Mutating an antibody Fv against an NTF2 fold protein

The target is an NTF2 fold domain-containing protein from Eubacteriales.

Target sequence (residues written without a prefix): MIDFHIAVEIARKYYAEKGQQELTKVYDAKKIWIVYAGKKDQPKFGNAGIAIDKETGEISRFILPSRTNFEILKNATLIDI

Starting Fv (H: marks heavy-chain and L: light-chain residues, numbered sequentially along each chain): VH: QVQLVQSGAEVKKPGSSVKVSCKASGGSIKLQVISWVRQAPGQGLEWMGWIIRLIDETNYAQKFQGRVIITADESSNTAYMELNSLKSEDTAVYYCAKHRVSDDGESYDYGSYALDIWGQGTMVTVSS VL: DIVLTQTPLSLPVSLGDQASISCRSSQSLDDGDYGTDLHWYLQKPGQSPKLLIYKTSERDSGVPDRFSGSGSGTDFTLKISRVEAEDLGVYFCSQNNLDPPITFGAGTKLELK

This is the structural model for those sequences.
């Protein structure tokens, strides 16, 4: 199982290839971690979020608006980072 | 069906600010992605930014970064776009629009960013 | 930013004609298994834009089947099999390749000869 710290490391590597990016939000969901990032000195990152599978560590895009993805987020826990 | 109704036309002086409202009905704004798009007279469409109220996520086009503030008020079911330090080049019709909500199953990847419902537009004229 | 180039910029037609509008992107919009987020809008005079086609080829609800979209990679096409008066206006392609910024083509004005 991919824990919070491993998920953060995976996400940081992913977003490093998209420029200078800092993680802004991490959500703990049932099967996945949901991660958002942004640029330093900017209020919000322009990219869609990513989902990190808790069993495999595989990254996929976490795209809103999706009825399924809104429900996942409604039930997810925001982790203070 | 969600419908978007915008505030009325405004005439502004250079250096001032404008705040356009976009009231949703037929669905909660918290469960939408709302974009703002403008169109200068006789010109094309220009995306300004979006808000996802459920997670308090905003994104601004680089051209407007530092001048635009997009917010949403869940209690009034209304999104807002504020543009500061207005210039004559900001004369345009300003639209709010919502993104199409995907009905795909459990796939995280099948959302669509297409703008399926648009407000009627708000003319903002900036002149000396 | 991804630049979308529409051709032609003006397309004069007679009612009943077939019309074809091209949209070319400055880079591939193919996104592996995630599909292609190239969309088409119609703006009639004095009106807001309206969605016609999303994800290259999917018609929005209520859009007549005389509208069809196709394409992949950098080359996309909107076709109207039989132009009606209600189809006149400016057509925009748009992309959002899942990441901002969202960009639009400059538009193609479909107008009577």
């Amino acid at each position: 199982m991919i824990d919070f710290h491993i998920a953060v490391e995976i996400a940081r590597k992913y977003y490093a290839e998209k420029g200078q990016q800092e993680l802004t939000k991490v959500y703990d969901a049932k099967k996945i971690w949901i991660v958002y990032a942004g640029k330093k000195d900017q209020p919000k990152f322009g990219n869609a979020g990513i989902a990190i599978d808790k069993e495999t560590g595989e990254i996929s895009r976490f795209i809103l608006p999706s009825r399924t993805n809104f429900e996942i987020l409604k039930n997810a826990t925001l982790i203070d980072i | 069906q969600v419908q978007l109704v915008q505030s009325g036309a405004e005439v502004k002086k250079p250096g001032s600010s404008v705040k356009v409202s976009c009231k949703a009905s037929g669905g909660s704004i918290k469960l939408q992605v709302i974009s703002w798009v403008r169109q200068a007279p006789g010109q094309g469409l220009e995306w300004m930014g979006w808000i996802i109220r459920l997670i308090d996520e905003t994104n601004y086009a680089q051209k407007f970064q530092g001048r635009v503030i997009i917010t949403a008020d869940e209690s009034s079911n209304t999104a807002y776009m504020e543009l500061n330090s207005l210039k004559s080049e900001d004369t345009a019709v300003y639209y709010c629009a919502k993104h199409r909500v995907s009905d795909d199953g459990e796939s995280y990847d099948y959302g669509s960013y297409a703008l399926d419902i648009w407000g009627q537009g708000t003319m903002v004229t900036v002149s000396s | 930013d991804i630049v979308l180039t529409q051709t032609p910029l003006s397309l004069p037609v007679s009612l009943g004609d077939q019309a074809s509008i091209s949209c070319r992107s400055s880079q591939s919009l193919d996104d592996g298994d995630y599909g292609t987020d190239l969309h088409w809008y119609l703006q009639k005079p004095g009106q807001s834009p309206k969605l016609l086609i999303y994800k290259t080829s999917e018609r929005d609800s209520g859009v007549p089947d005389r509208f069809s979209g196709s394409g992949s990679g950098t080359d996309f096409t909107l076709k109207i099999s039989r132009v009606e008066a209600e189809d006149l206006g400016v057509y925009f392609c748009s992309q959002n390749n899942l990441d901002p910024p969202i960009t639009f083509g400059a538009g193609t004005k479909l107008e009577l000869k």

All structures and binding effects here are computed predictions that experiments would have to confirm.

The first design, H:Leu54→Ile, is flagged as probably binding tighter than the starting Fv. In CDR-H2, the leucine lies against the target's helical residues Phe70, Leu73 and Lys74. Isoleucine keeps Phe70 and Leu73, while H:Leu31 picks up Lys74. H:Ile52 loses its packing against Leu64, and H:Ser102 a backbone hydrogen bond to Pro65. The contacts do not readily explain the gain, though isoleucine's shape may suit the helix better. This design becomes the parent, the best so far and the base for further mutations.

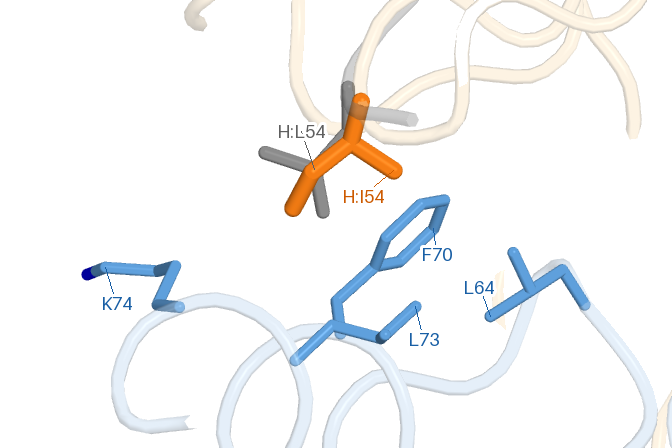
H:Leu54→Ile, with the old side chain in gray, the new one in orange, and target residues Leu64, Phe70, Leu73 and Lys74 in blue. The close-ups each come from a single predicted structure, whose polar contacts are dashed; some don't hold up in repeat predictions, and the text doesn't count them.

With H:Leu31→Met, predicted binding rises. This CDR-H1 position stays against Phe70 and trades Lys74 for Glu71. Methionine is longer and more flexible than leucine, which may help it settle along the helix while still covering the aromatic ring. The mutation is carried forward.

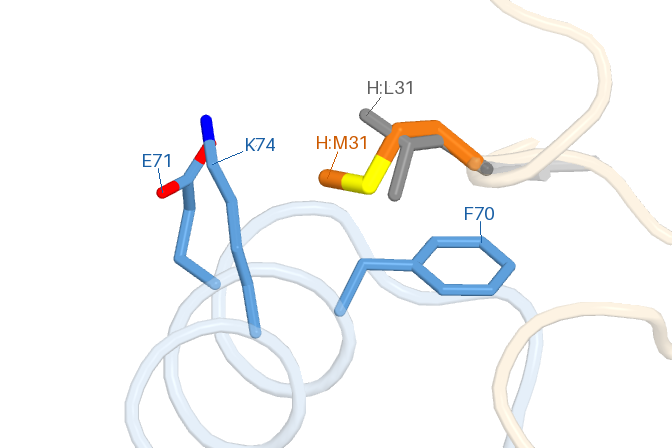
H:Leu31→Met beside target residues Phe70, Glu71 and Lys74.

If the parent acquires H:Ile55→Trp, H:Glu57→Tyr, H:Asp103→Trp and H:Tyr108→Asn, the complex is expected to be far less stable. In the parent's CDR-H2, H:Ile55 nestles against Tyr27, Tyr36 and Leu73, while H:Glu57 only grazes the target. In CDR-H3, H:Asp103 forms a salt bridge with Arg67, and H:Tyr108 meets Ile32, Ala51, Phe62 and Ile72. The variant cannot be placed reliably, so its contacts are unknown. Crowding by the new rings and loss of the charge pair are plausible causes. The parent stays.

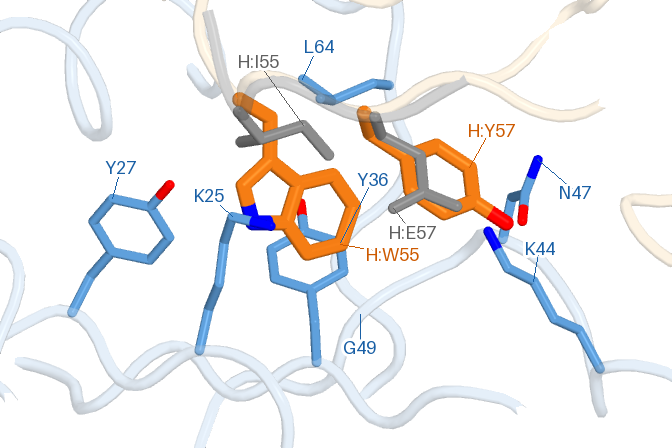
H:Ile55→Trp and H:Glu57→Tyr laid onto the parent's pose, near target residues including Lys25, Tyr27, Tyr36 and Lys44.

On the next prediction, H:Asp56→Pro, H:Asp104→Gln, H:Tyr108→Ser and H:Asp109→Asn together make binding weaker. H:56 and H:104 are marginal contacts before and after. Serine gives up the tyrosine's hydrophobic packing and its backbone hydrogen bonds to Ile63 and Asn69, and H:Asn109 loses the aspartate's backbone bond and packing with Arg61. H:Ile55 also rearranges, no longer resting on Tyr27 or Leu73. Any of these losses could contribute, and none of the mutations is kept.

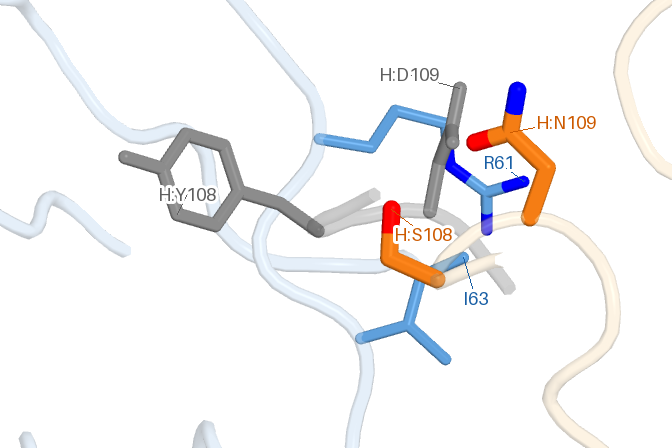
H:Tyr108→Ser and H:Asp109→Asn near target residues Arg61 and Ile63, with the parent laid onto the new pose.

Set against the parent, H:Gln32→Met is computed to be about equivalent. Both side chains merely brush Phe70 from CDR-H1, so a more hydrophobic residue probably has little surface to bury. L:Leu98 loses contact with Ile63 at no evident cost. Glutamine remains.

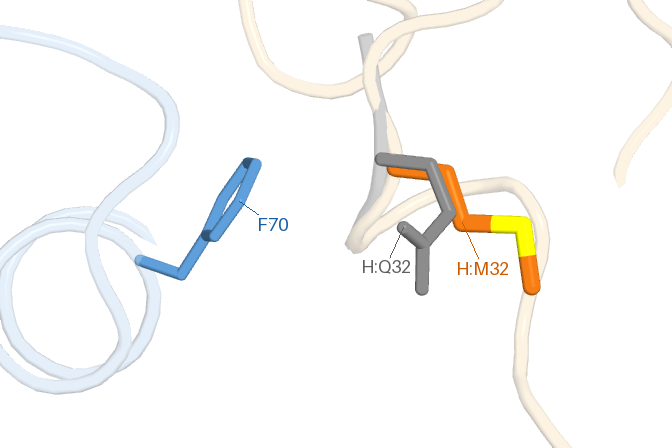
H:Gln32→Met next to the target's Phe70.

The thing to know about H:Val33→Ile, H:Glu57→Asp, H:Asp104→Pro and H:Tyr108→Glu is that together they strengthen the modelled interaction. In CDR-H1, valine touches Pro65, whereas the larger isoleucine also reaches Leu64. H:Pro104 now rests against Arg67 and may stiffen CDR-H3. Neither H:Asp57 nor H:Glu108 makes lasting contact. The pose shifts, and the tyrosine's interactions disappear, as do those of H:Gly105 with Thr68 and H:Asp109 with Arg61.

The new packing may outweigh these losses, but no single mutation can take the credit. Notice that H:Tyr108, for all its contacts, is replaceable in this combination. All four mutations enter the parent.

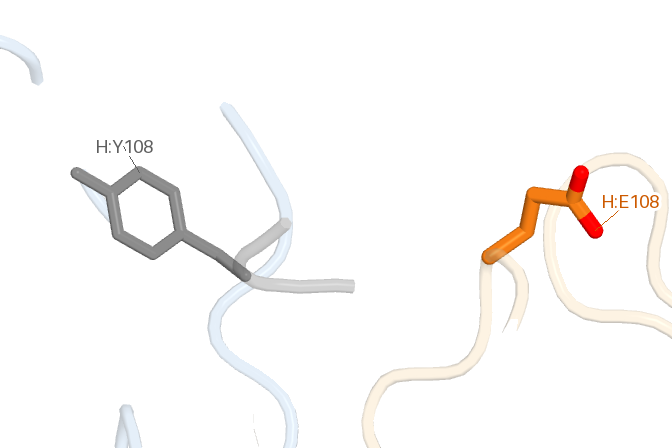
H:Tyr108→Glu, with the previous parent laid onto the new pose and no target residue near enough to draw.

The design combining H:Gln32→Leu, H:Ile54→Leu, H:Ser102→Thr and H:Ser112→Gly is predicted to bind far more loosely than the parent. The contacts do not explain this. H:Leu54 meets the same helical residues as isoleucine, which in this parent include Lys74. H:Thr102 keeps the backbone bond to Arg67 and adds one to Pro65, while H:32 and H:112 stay peripheral. Undoing the earlier gain at H:54 may contribute, as may glycine's extra flexibility in CDR-H3. The design is dropped.

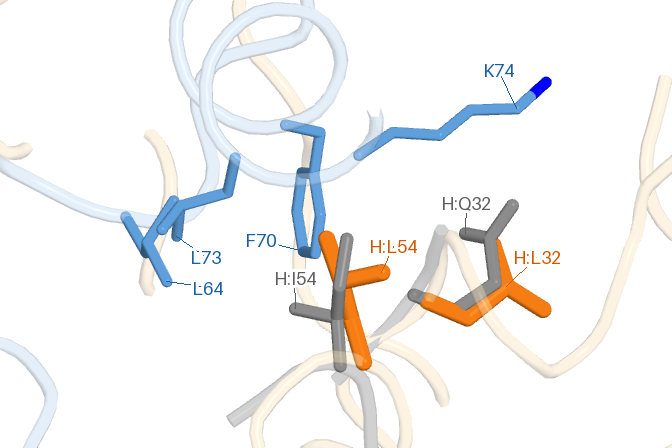
H:Ile54→Leu and H:Gln32→Leu with target residues Leu64, Phe70, Leu73 and Lys74.

Given H:Ile52→Leu, H:Ile55→Val, H:Asn59→Ser and H:Asp103→Glu, computed binding drops sharply. Yet H:Leu52 gains packing against Leu64 and Phe70, H:Ser59 hydrogen-bonds to the Lys44 backbone, H:Val55 keeps its partners, and H:Glu103 still pairs with Arg67. The visible loss is between H:Met31 and Glu71, which seems too little to account for the result. Conservative mutations may preserve which residues touch while spoiling how well they fit. The parent is unchanged.

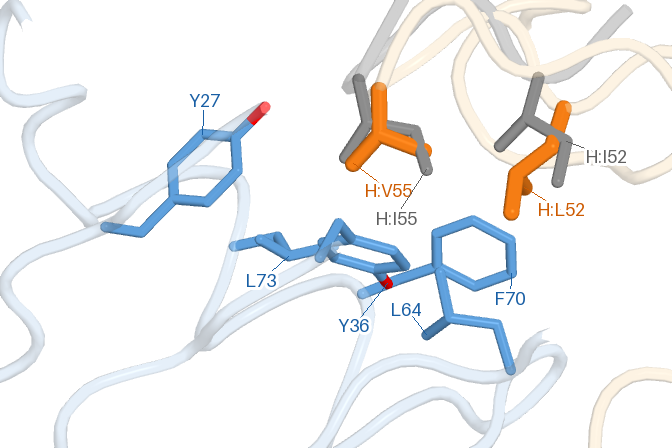
H:Ile55→Val and H:Ile52→Leu among target residues Tyr27, Tyr36, Leu64, Phe70 and Leu73.

Assuming the binder takes on H:Ile33→Val, H:Gly111→Leu, L:Tyr34→Phe and L:Asp99→Glu, the complex is predicted to be about as stable as before. Valine lets go of Leu64 and Pro65, while H:Leu111 in CDR-H3 reaches Ile63 and Ser66. In CDR-L1, the ring at L:34 moves from Arg61 to Ile63 and Pro65, and L:Glu99 in CDR-L3 loses an already faint contact. The H:Asp103 salt bridge also goes, but H:Ser102 forms different hydrogen bonds with Arg67, and L:Asp33 gains one to Arg61. Gains and losses may cancel, and the parent is retained.

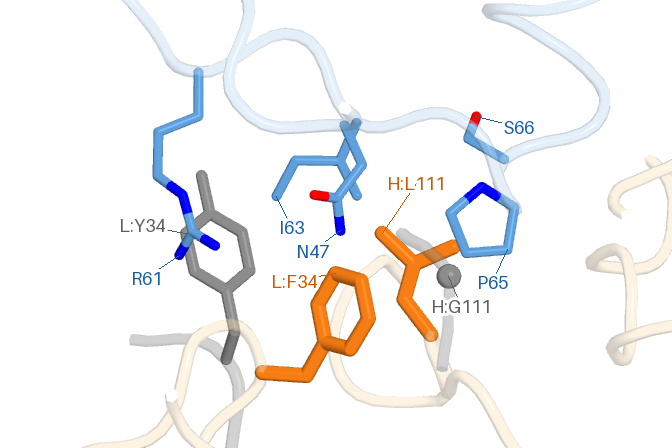
L:Tyr34→Phe and H:Gly111→Leu with target residues Asn47, Arg61, Ile63, Pro65 and Ser66.

As modelled, H:Ile54→Val, H:Arg100→Lys, H:Tyr110→Leu and H:Gly111→Tyr would make binding much weaker. The shorter valine holds Phe70 and Lys74 but misses Leu73. H:Lys100 stays marginal, H:Leu110 loses the tyrosine's light touch, and H:Tyr111 gains Ile63 and Ser66. Nearby, H:Val101 leaves Pro65 and H:Tyr113 leaves Leu64, although H:Ile52 and H:Ser102 add packing. Poorer coverage of the target's hydrophobic residues is a reasonable guess, but the mutations cannot be separated. None is carried forward.

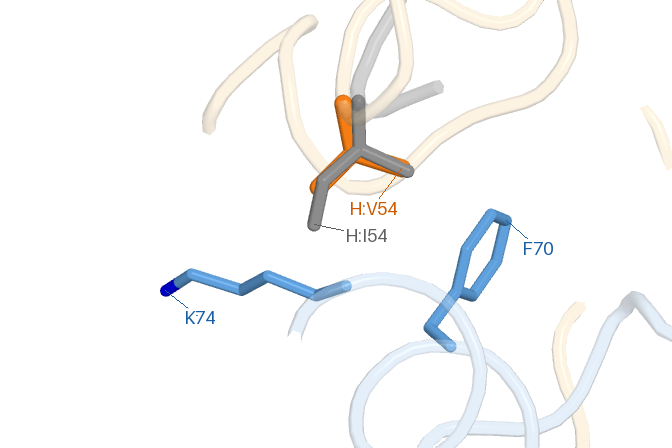
H:Ile54→Val beside target residues Phe70 and Lys74, with the parent laid onto the new pose.

H:Ile54→Pro, compared with the parent, gives far weaker predicted binding. Proline keeps Phe70 but loses Leu73 and Lys74, and new contacts from H:Ile52, H:Ile55 and H:Asp57 to Phe45 do not compensate. Its compact ring probably cannot span the helix face, and its constrained backbone may reshape CDR-H2. As a lone mutation, it points directly to the sensitivity of H:54, where isoleucine stays.

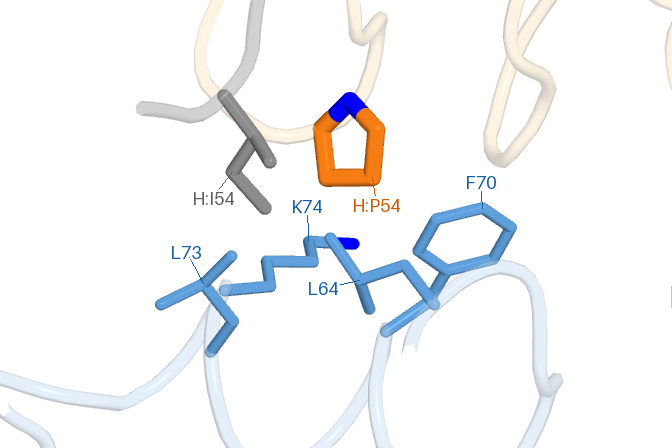
H:Ile54→Pro with target residues Leu64, Phe70, Leu73 and Lys74.

The main point about H:Asn59→Leu is that it leaves the predicted interaction about where it was. The parent's asparagine, in CDR-H2, has no persistent partner, whereas leucine lies along the target loop of Pro43, Lys44 and Phe45. Meanwhile H:Tyr113 loses its packing with Leu64. Either the changes offset each other or this loop offers little reward. The mutation is not kept.

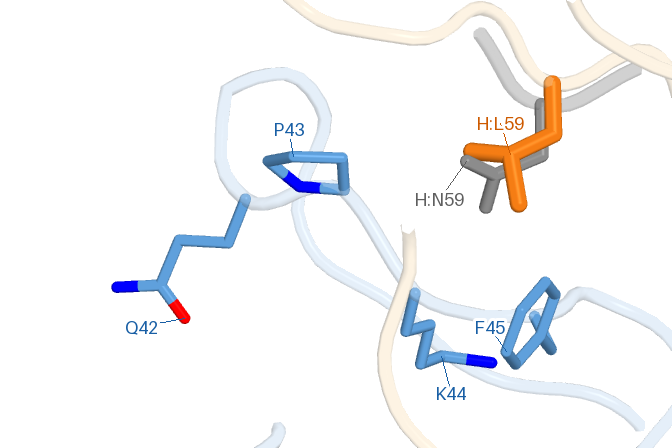
H:Asn59→Leu by target residues Gln42, Pro43, Lys44 and Phe45.

L:Tyr34→Arg is flagged in the prediction as probably indistinguishable from the parent. Tyrosine leans on Arg61, while the new arginine scarcely reaches it, as might be expected of like charges. That packing therefore seems to contribute little. The parent keeps its tyrosine.

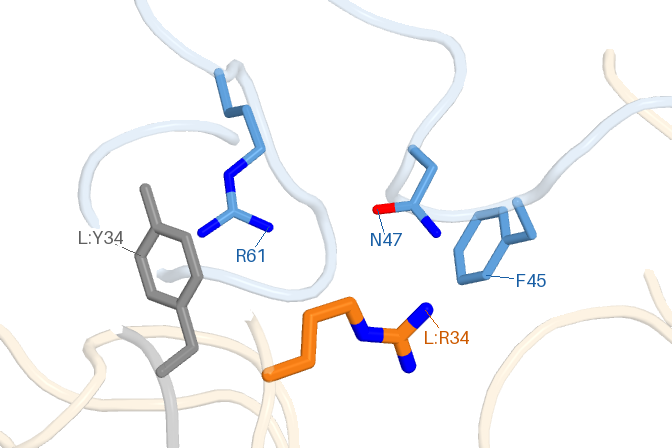
L:Tyr34→Arg with target residues Phe45, Asn47 and Arg61.

With H:Gly111→Ile, computed binding stays roughly level. Glycine only skims Pro65, and isoleucine sits against both Ile63 and Pro65. There appears to be room for a side chain here, but filling it brings no clear benefit, so glycine remains.

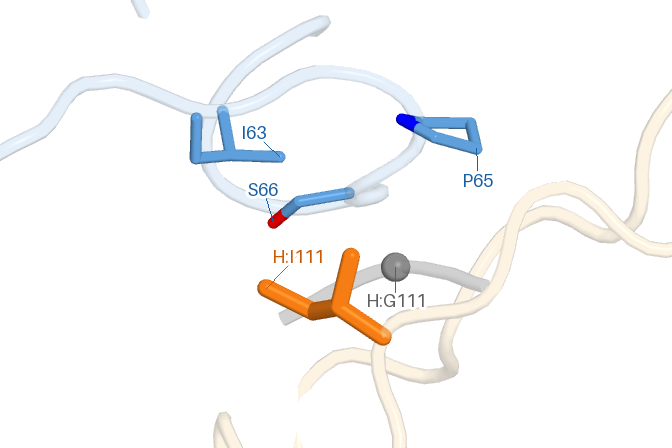
H:Gly111→Ile near target residues Ile63, Pro65 and Ser66.

If the binder acquires H:Ile55→Val alone, the complex is expected to be less stable. Both residues hydrogen-bond through the backbone to Lys25 and touch Tyr27, Tyr36 and Leu73. With the partners unchanged, the likely explanation is that the smaller valine fills this hydrophobic site less completely. That may also be part of the sharp drop in the earlier design containing H:Val55. Isoleucine is retained.

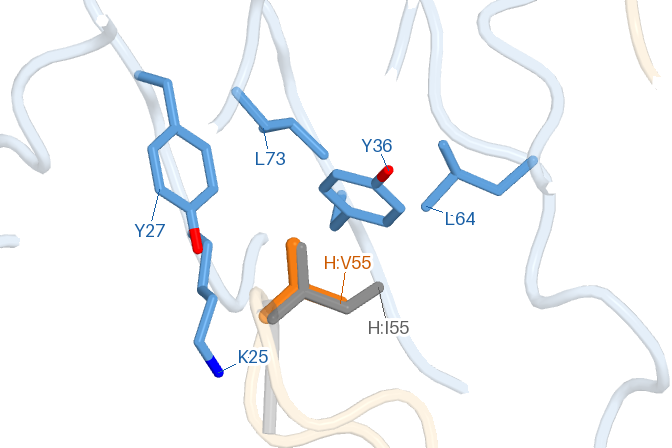
H:Ile55→Val among target residues Lys25, Tyr27, Tyr36, Leu64 and Leu73.

The best design overall is the sixth, which carries H:Leu31→Met, H:Val33→Ile, H:Leu54→Ile, H:Glu57→Asp, H:Asp104→Pro and H:Tyr108→Glu. It is predicted to bind far better than the starting Fv, and its interface is modelled with confidence.

Final sequence: VH: QVQLVQSGAEVKKPGSSVKVSCKASGGSIKMQIISWVRQAPGQGLEWMGWIIRIIDDTNYAQKFQGRVIITADESSNTAYMELNSLKSEDTAVYYCAKHRVSDPGESEDYGSYALDIWGQGTMVTVSS VL: DIVLTQTPLSLPVSLGDQASISCRSSQSLDDGDYGTDLHWYLQKPGQSPKLLIYKTSERDSGVPDRFSGSGSGTDFTLKISRVEAEDLGVYFCSQNNLDPPITFGAGTKLELK

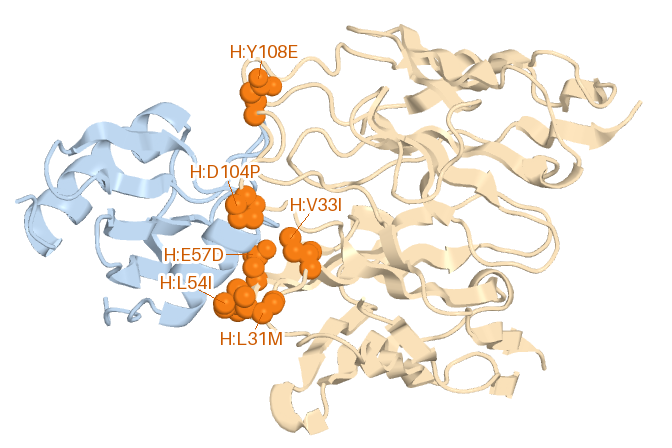
The whole final complex, with the target in pale blue, the binder in pale orange, and side chains that differ from the start as orange spheres.

Against this target, the predictions favor well-fitted hydrophobic side chains around the helix bearing Phe70 and Leu73. Single mutations give the firmest evidence: methionine over leucine at H:31, isoleucine over leucine or proline at H:54, and isoleucine over valine at H:55, which also meets the strand residues Tyr27 and Tyr36.

The stretch from Leu64 to Arg67 carries most of the remaining interface. H:Ile33, H:Val101 and H:Tyr113 supply nonpolar packing, while Arg67 is met by the backbone of H:Ser102, the negative charge of H:Asp103 and the ring of H:Pro104. L:Asp31 adds a salt bridge to Arg61. These preferences are less certain, since none is tested alone.

The predictions argue against shortening H:54 or H:55, placing proline at H:54, or introducing several bulky aromatics into CDR-H2 and CDR-H3 at once. Extra hydrophobic bulk at H:32, H:59 or H:111 is tolerated on its own but unrewarded. What they favor is a close fit at the central positions more than added contacts around the edge.